# Editing an antibody Fv against ribosome-binding factor A

The starting design is an antibody Fv that sits across a largely helical face of bacterial ribosome-binding factor A.

Target: MSSKSADKHPYPRSARVNEILREVISDVIVRLEDLDDRLGLLTVTGVETTPDLRHATVFFDSLTPEAKAGLEDRRVQIQGQVNAQTKMKRTPKLDFRIDPAVRSGESVEEIIRRLHAEDEQN

Starting Fv: VH: QVQLQQSGAEVKKPGESLKISCEASGYSFPILYIGWVRQMPGKGLEWMGIIDPEDSSKRYSPPFQGQVTITADRSITTAYLEWSSLKASDTAMYYCARQDFPSSDNEGDPWGQGTLVTVSS VL: DIQMTQSPDSLAVSLGERATINCESSQTLFHPSFRRNSLAWYQQKPGQPPKLLISWASRRVSGVPDRFSGSGSGTSFTLTISSLQAEDVAVYYCQQYFRKYKTFGQGTRLEIK

Backbone model:
Amino acid sequence: MSSKSADKHPYPRSARVNEILREVISDVIVRLEDLDDRLGLLTVTGVETTPDLRHATVFFDSLTPEAKAGLEDRRVQIQGQVNAQTKMKRTPKLDFRIDPAVRSGESVEEIIRRLHAEDEQN
Amino acid sequence: QVQLQQSGAEVKKPGESLKISCEASGYSFPILYIGWVRQMPGKGLEWMGIIDPEDSSKRYSPPFQGQVTITADRSITTAYLEWSSLKASDTAMYYCARQDFPSSDNEGDPWGQGTLVTVSS
Amino acid sequence: DIQMTQSPDSLAVSLGERATINCESSQTLFHPSFRRNSLAWYQQKPGQPPKLLISWASRRVSGVPDRFSGSGSGTSFTLTISSLQAEDVAVYYCQQYFRKYKTFGQGTRLEIK
């Protein structure tokens, strides 16, 4: 069996975490939409974590300034629900972004790497 | 598990005020929104609205906006349904329930036992 | 506001036979973040609060007998009881929980023929 078959599972731990987080975060956000009109009708297109699980970026197909402000006001609440529902050893700090892959053609992984490099300057 | 305990049945006259309660207890991982559902005698279920007992944010179904008041007491995780002036048409069974999104672990949603409100002259 | 319409309003089915209840929404209930339909089925027996049977159109709640199944997508959904039992006599409601507002169907009364 060639080594390329083993490469079919790059980042298996990250991929599993990303899928778990996408489902849980989508669930929390839809519940918050019920009571916070600033959020409107959000669609989560993806979640990407850093390998150390300290950060996660949540991507949306659209994100108005009002929706972003609402998510930021509730970030601690959202992170608390992620911790409660996933029982992860470490709850990543969430960042909320418009999914630039719709417009640029970059992979989500490439975009996240660039964004995390920018975040580290702060 | 989350359990919902409602206050007892009420017999009232038109024009009187009323506040009925729904107290939540038990462990919960997800956000707990308490919803109110009306069922008039012989009729179907009507979703009235929901409230988050932690911060009192709420949403009414449009037919009920301005007709009742939904409030909460965070300290005892209790939601309330309140009328300032009851009408005979408010005669119904009132349920509280967890009416947000279904749980991810495929458990049933808890409902209170119901509070029968009878408004008659 | 999403309207929910059930059919029939009532039906009578012989013990052991199949019962079918339909529910139609005025808008799609397909939620793009979950890629699932935000539709639930409830059973209510006299003097009791409603009991959740099925969520996400087809996901049977723990403890609900296998004879209950849900199907459908978009705007059209079906609750099926494959072999009716005496204890299944009840009123059945569909409910949409797509987004901000929740809406029940008008209910379907199921009786033994």

All structures and outcomes here are computed predictions, and no binding has been measured. Numbering is sequential along each chain. Binder residues are labelled heavy or light; unlabelled residues belong to the target.

Heavy I31, Y33 and F101 surround target R31, which pairs with heavy D100. Heavy R59 and light R99, K100 and K102 form salt bridges with the target's acidic patch of E33, D34 and D37. Light CDR1 covers target V30.

Each variant is compared with the reference, the best design so far.

## Heavy F29G, P30Y and D52T

Heavy F29 and P30 graze target Q81, and heavy D52 grazes target L35 and Q77. In short, binding is likely worse, and the edits are dropped. Heavy Y30 reaches A84, but the other edited positions make no stable contact. Heavy D100 loses its salt bridge to R31, which may outweigh the gain.

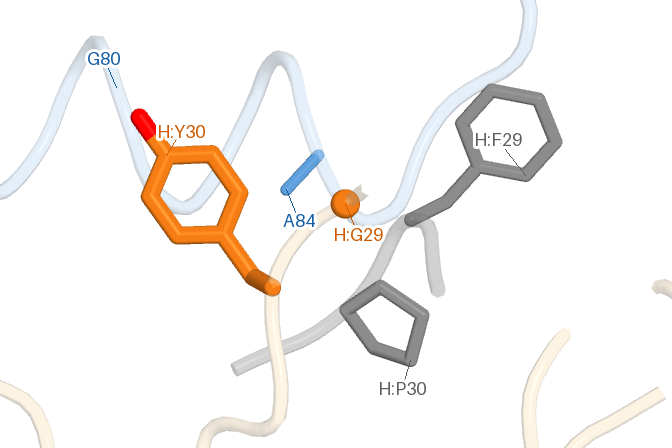
Heavy P30Y and F29G near target G80 and A84 (blue), with old side chains (gray) overlaid on the pose of the new (orange). Each close-up shows one of several predicted models, with close polar atoms joined by dashes; the text goes by what most predictions agree on, which may be fewer bonds.

## Heavy F101Y and S103Q

Heavy F101 rests on V30 and R31, and heavy S103 skims R31. The edits render the modelled binder about as sticky as before and are not kept. Heavy Y101 hydrogen-bonds to D34 and heavy Q103 to D27, perhaps offset by the lost salt bridge from light R36 to E23.

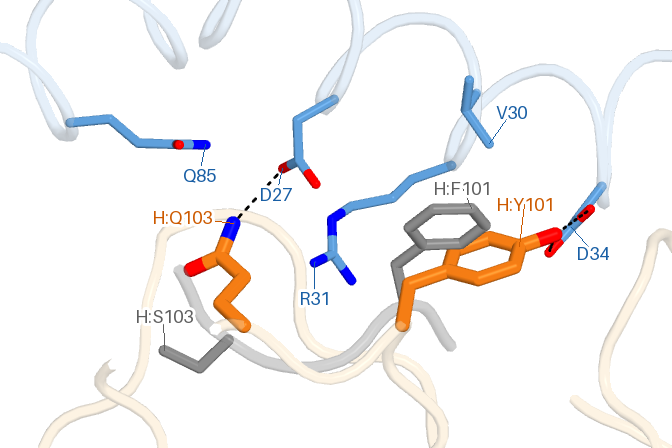
Heavy F101Y and S103Q with target D27, V30, R31 and D34.

## Heavy I50T and light S33L

Heavy I50 lies against D34 and L35, while light S33 hydrogen-bonds to the V44 backbone. In this variant the predicted bond with the target is stronger, and it becomes the reference. Light L33 settles against V30, L41 and T43, heavy T50 nearly leaves the interface, and heavy D55 gains a salt bridge to R74. A longer side chain on the largely nonpolar L41 patch may help, though neither edit is tested alone.

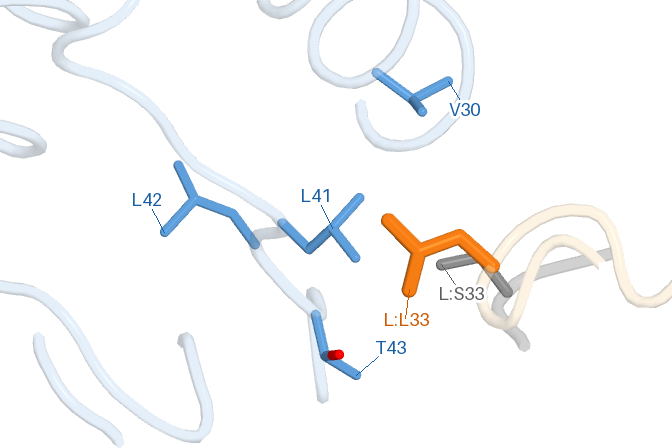
Light S33L with target V30, L41 and T43, the old binder overlaid on the new pose.

## Heavy F101H and P102H, light K100H

Heavy F101 contacts V30, R31 and D34, and heavy P102 has a backbone hydrogen bond with R31. Light K100 pairs with target E33 and D37. The edited form is predicted to grip far less tightly and is discarded. Heavy H101 disengages, heavy H102 only brushes the target, and light H100 bonds only to the E33 backbone. Histidine, smaller than phenylalanine and mostly neutral, probably replaces neither the packing nor the charge.

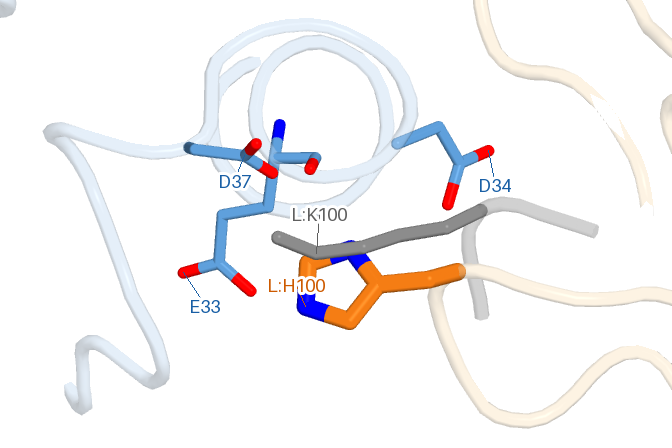
Light K100H with target E33, D34 and D37.

## Heavy P30R, R59Y and D100Y

Heavy P30 touches Q85, heavy R59 holds D37 and the D34 backbone, and heavy D100 pairs with R31. This variant will presumably bind far more weakly than the reference, which stands. No reliable pose emerges, so the removal of complementary charges is only a plausible cause.

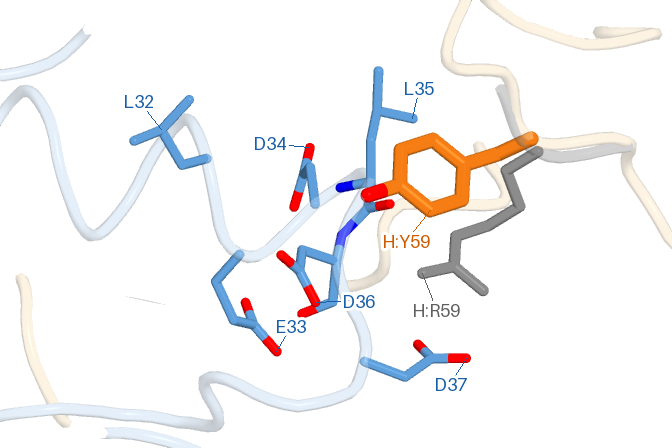
Heavy R59Y near target D34, L35 and D37, overlaid on the reference pose.

## Heavy R59L, light L33E and R99F

Heavy R59 pairs with D37, light R99 pairs with E33, and light L33 covers V30, L41 and T43. When the edits are modelled, the complex is greatly destabilized, and they are dropped. The binder cannot be placed with confidence. Removing arginines and adding a carboxylate probably suits this acidic surface poorly.

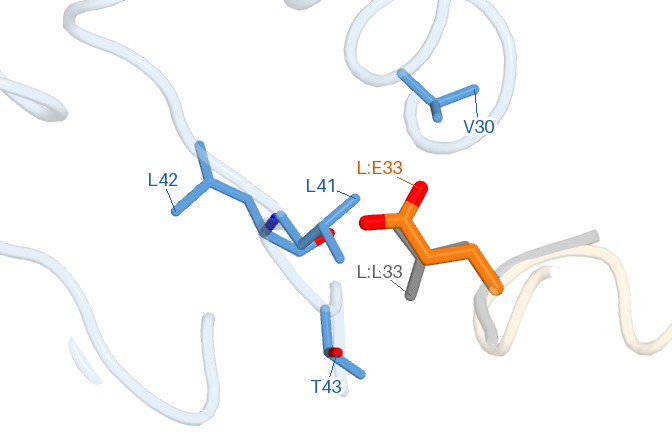
Light L33E near target V30, L41 and T43, overlaid on the reference pose.

## Heavy I31R and Y33F

Heavy I31 contacts R31 and Q81. Heavy Y33 lies on R31 and L35 and hydrogen-bonds to the R31 backbone. In brief, worse binding is likely, and the reference stays. Heavy R31 meets target Q77 and Q81, while heavy F33 keeps the ring's packing without the hydrogen bond. The missing hydroxyl may matter, as may a lost salt bridge from light K100 to E33.

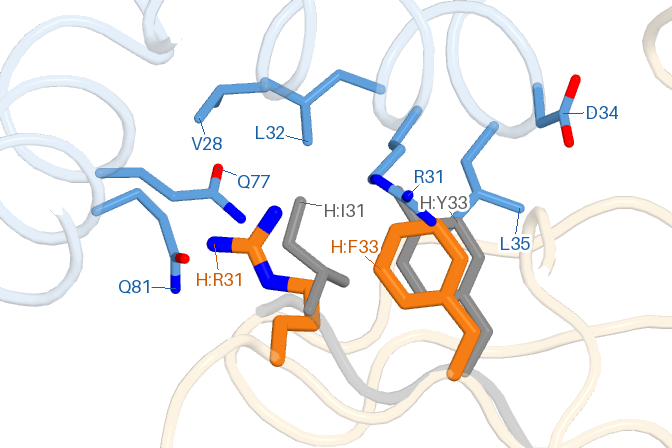
Heavy Y33F and I31R with target R31, L35, Q77 and Q81.

## Light F34N

In the reference, light F34 rests only on V30. The edit renders the modelled binder stickier and is carried forward. Light N34 contacts S26, D27 and V30 and hydrogen-bonds to D27, suggesting that a small amide suits this partly polar helix better than a ring. The pose also shifts, bringing heavy L32 onto Q77 and breaking the salt bridge from heavy D100 to R31, so the benefit may not be purely local.

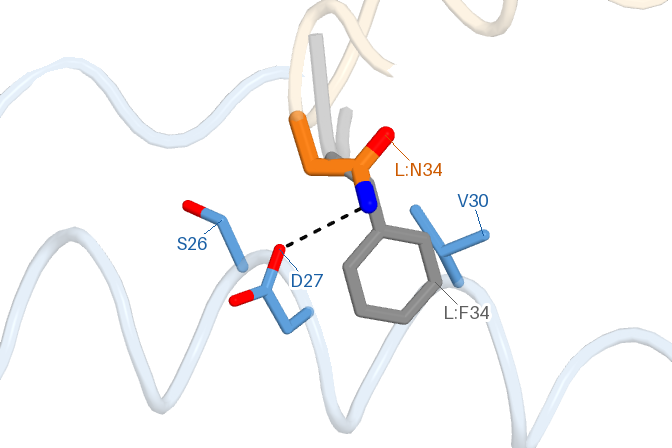
Light F34N with target S26, D27 and V30, the old binder overlaid on the new pose.

## Heavy D105N, light L33Q and K102T

Heavy D105 has no stable contact, and light L33 now spreads over S26, I29, V30 and L42 to V44. Light K102 pairs with D34 but lies near the positive R31. In this variant the computed bond is stronger, making it the new reference. Heavy N105 meets Q85 and hydrogen-bonds to the A84 backbone, light Q33 lies on L41 and L42, and light T102 disengages. The new hydrogen bond and relief of repulsion may both contribute, but their effects cannot be separated.

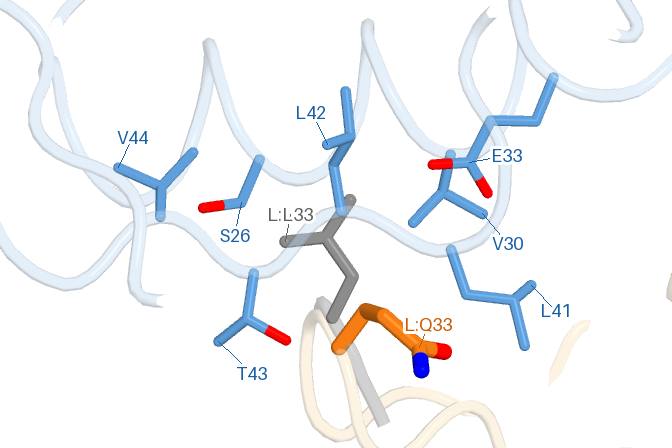
Light L33Q with target S26, V30 and L41 to V44.

## Heavy S104N and N105Y

Both original residues touch Q85, and heavy N105 also bonds to the A84 backbone. The edited form is expected to grip about as tightly and is not adopted. Heavy N104 adds contact with V24 and a backbone hydrogen bond with Q85, while heavy Y105 reaches K87 but gives up A84. These changes appear to cancel.

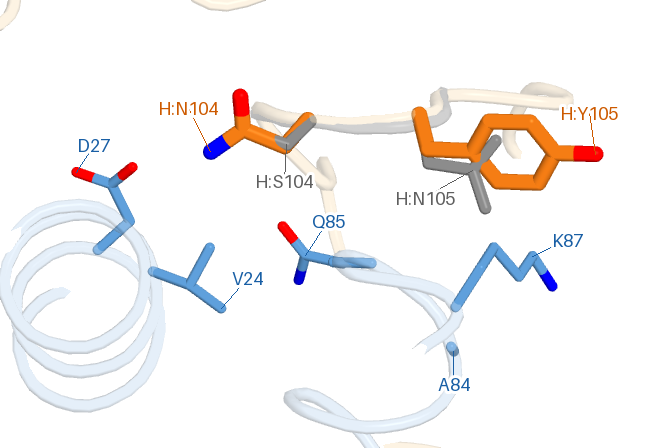
Heavy N105Y and S104N with target V24, A84, Q85 and K87.

## Heavy S103G and S104G, light H31Y

Heavy S103 hydrogen-bonds to D27 and Q85, heavy S104 touches Q85, and light H31 rests on V30. The variant will presumably bind much more weakly, and it is set aside. It has no dependable pose. The glycines may loosen heavy CDR3, or the tyrosine may crowd V30.

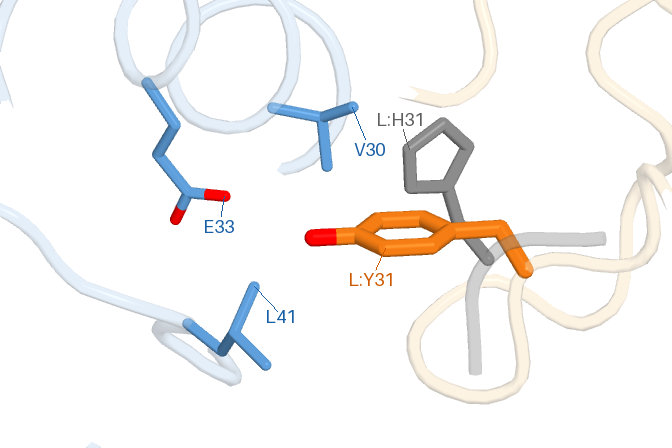
Light H31Y near target V30, E33 and L41, overlaid on the reference pose.

## Heavy D55E and S57F, light Y97Q

Heavy D55 pairs with R74, heavy S57 skims L35 and R74, and light Y97 lies against R31. Modelling leaves the complex about as stable, so the reference is unchanged. Heavy F57 covers L35, D36 and R38, and light Q97 makes a backbone hydrogen bond with R31. Heavy E55 leaves R74 and approaches the like-charged D73, possibly offsetting those gains.

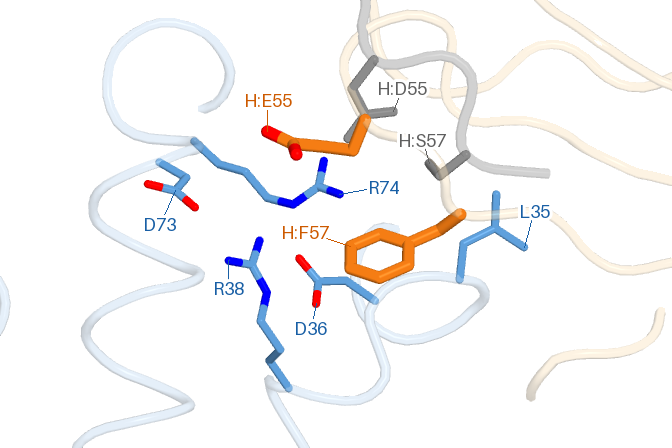
Heavy S57F and D55E with target L35, D36, R38, D73 and R74.

## Heavy S104D and light Y97W

Heavy S104 contacts Q85, and light Y97 contacts R31. Put briefly, binding is likely far worse, and neither edit is kept. Heavy D104 only grazes Q85, and light W97 stays on R31 while light W56 comes off it. These modest changes do not explain so large a loss.

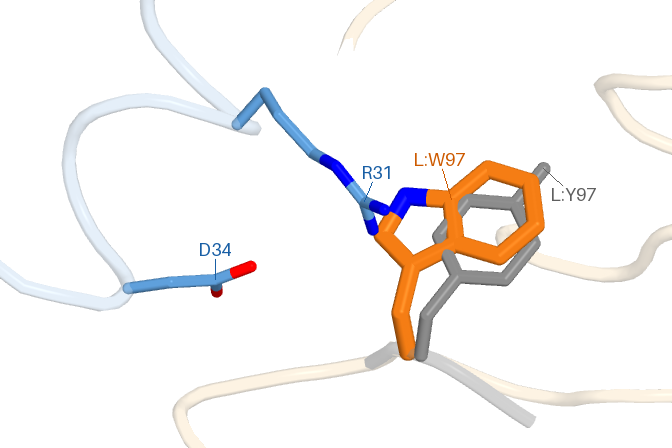
Light Y97W with target R31 and D34.

## Heavy L32A and R59Y, light Y97D

Heavy L32 nestles among target L32, Q77 and Q81, heavy R59 holds D34 and D37, and light Y97 touches R31. The edits render the modelled binder far less sticky and are dropped. Heavy A32 merely brushes Q81, heavy Y59 rests on L35, and light D97 pairs with R31. That salt bridge apparently cannot repay the lost packing and the lost link to D37.

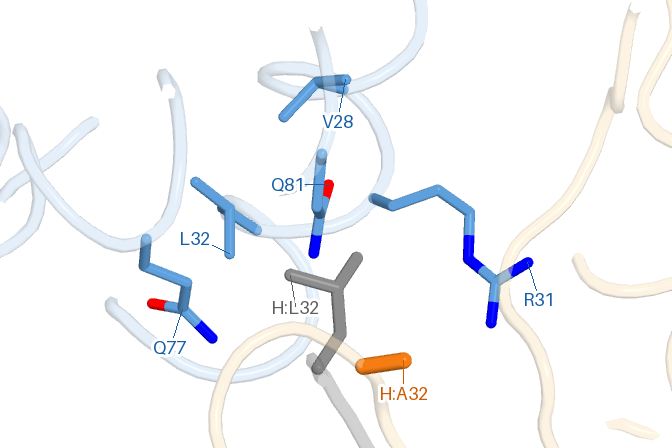
Heavy L32A with target V28, R31, L32, Q77 and Q81.

## Heavy R59N and S104V, light Y97E

Heavy R59 again starts on D34 and D37, heavy S104 on Q85, and light Y97 on R31. In this variant the predicted bond is far weaker, and the reference stands. Light E97 pairs with R31, but heavy N59 touches only L35 and heavy V104 hardly reaches Q85. Losing the arginine is a likely contributor.

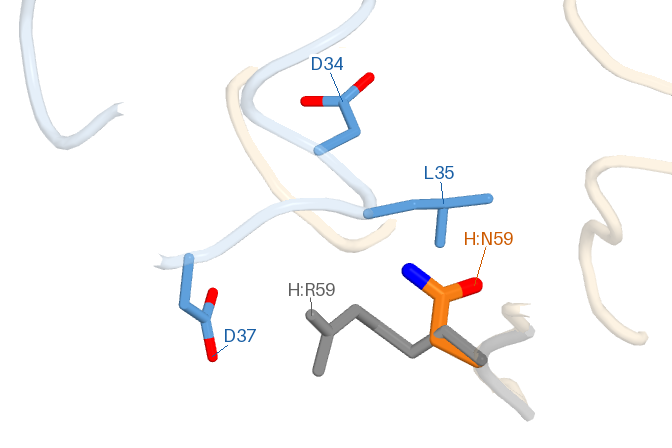
Heavy R59N with target D34, L35 and D37.

## Heavy I50T and D105N, light S33Q, F34N and K102T

The best design carries these edits. It has a confidently modelled interface and is predicted to bind far better than the start.

Final Fv: VH: QVQLQQSGAEVKKPGESLKISCEASGYSFPILYIGWVRQMPGKGLEWMGTIDPEDSSKRYSPPFQGQVTITADRSITTAYLEWSSLKASDTAMYYCARQDFPSSNNEGDPWGQGTLVTVSS VL: DIQMTQSPDSLAVSLGERATINCESSQTLFHPQNRRNSLAWYQQKPGQPPKLLISWASRRVSGVPDRFSGSGSGTSFTLTISSLQAEDVAVYYCQQYFRKYTTFGQGTRLEIK

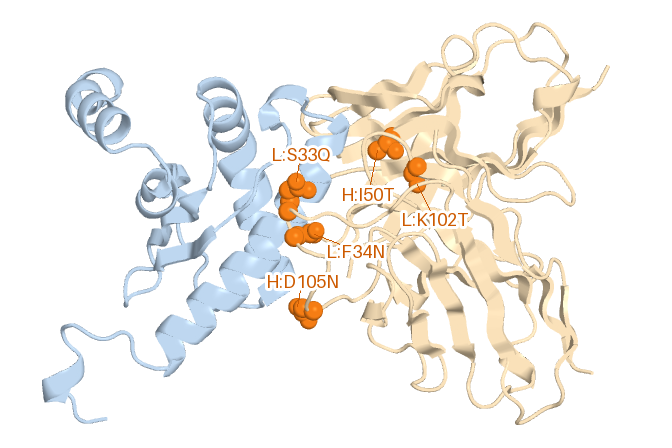
The final complex, with the target pale blue, the binder pale orange and side chains that differ from the start as orange spheres.

The predictions favor positive charges facing target D37, supplied by heavy R59 and light K100. Every variant replacing either fares far worse, although always alongside other edits. Around target R31 they favor aromatic packing from heavy Y33 and F101 and light W56 and Y97, with heavy Y33 also bonding to the target backbone. Heavy L32 adds nonpolar bulk nearby.

Toward the edges, neutral polar side chains are favored: light N34 and heavy S103 at target D27, and heavy N105 at target A84 and Q85. Only light F34N is isolated as a gain. Light position 33 accommodates leucine or glutamine against the target's L41 to T43 loop.

The predictions argue against stripping the positive charges opposite D37. More tentatively, since the edits come in groups, they disfavor glycines in heavy CDR3, histidine at heavy 101, and tryptophan or an acid at light 97, even when that acid gains a salt bridge to target R31.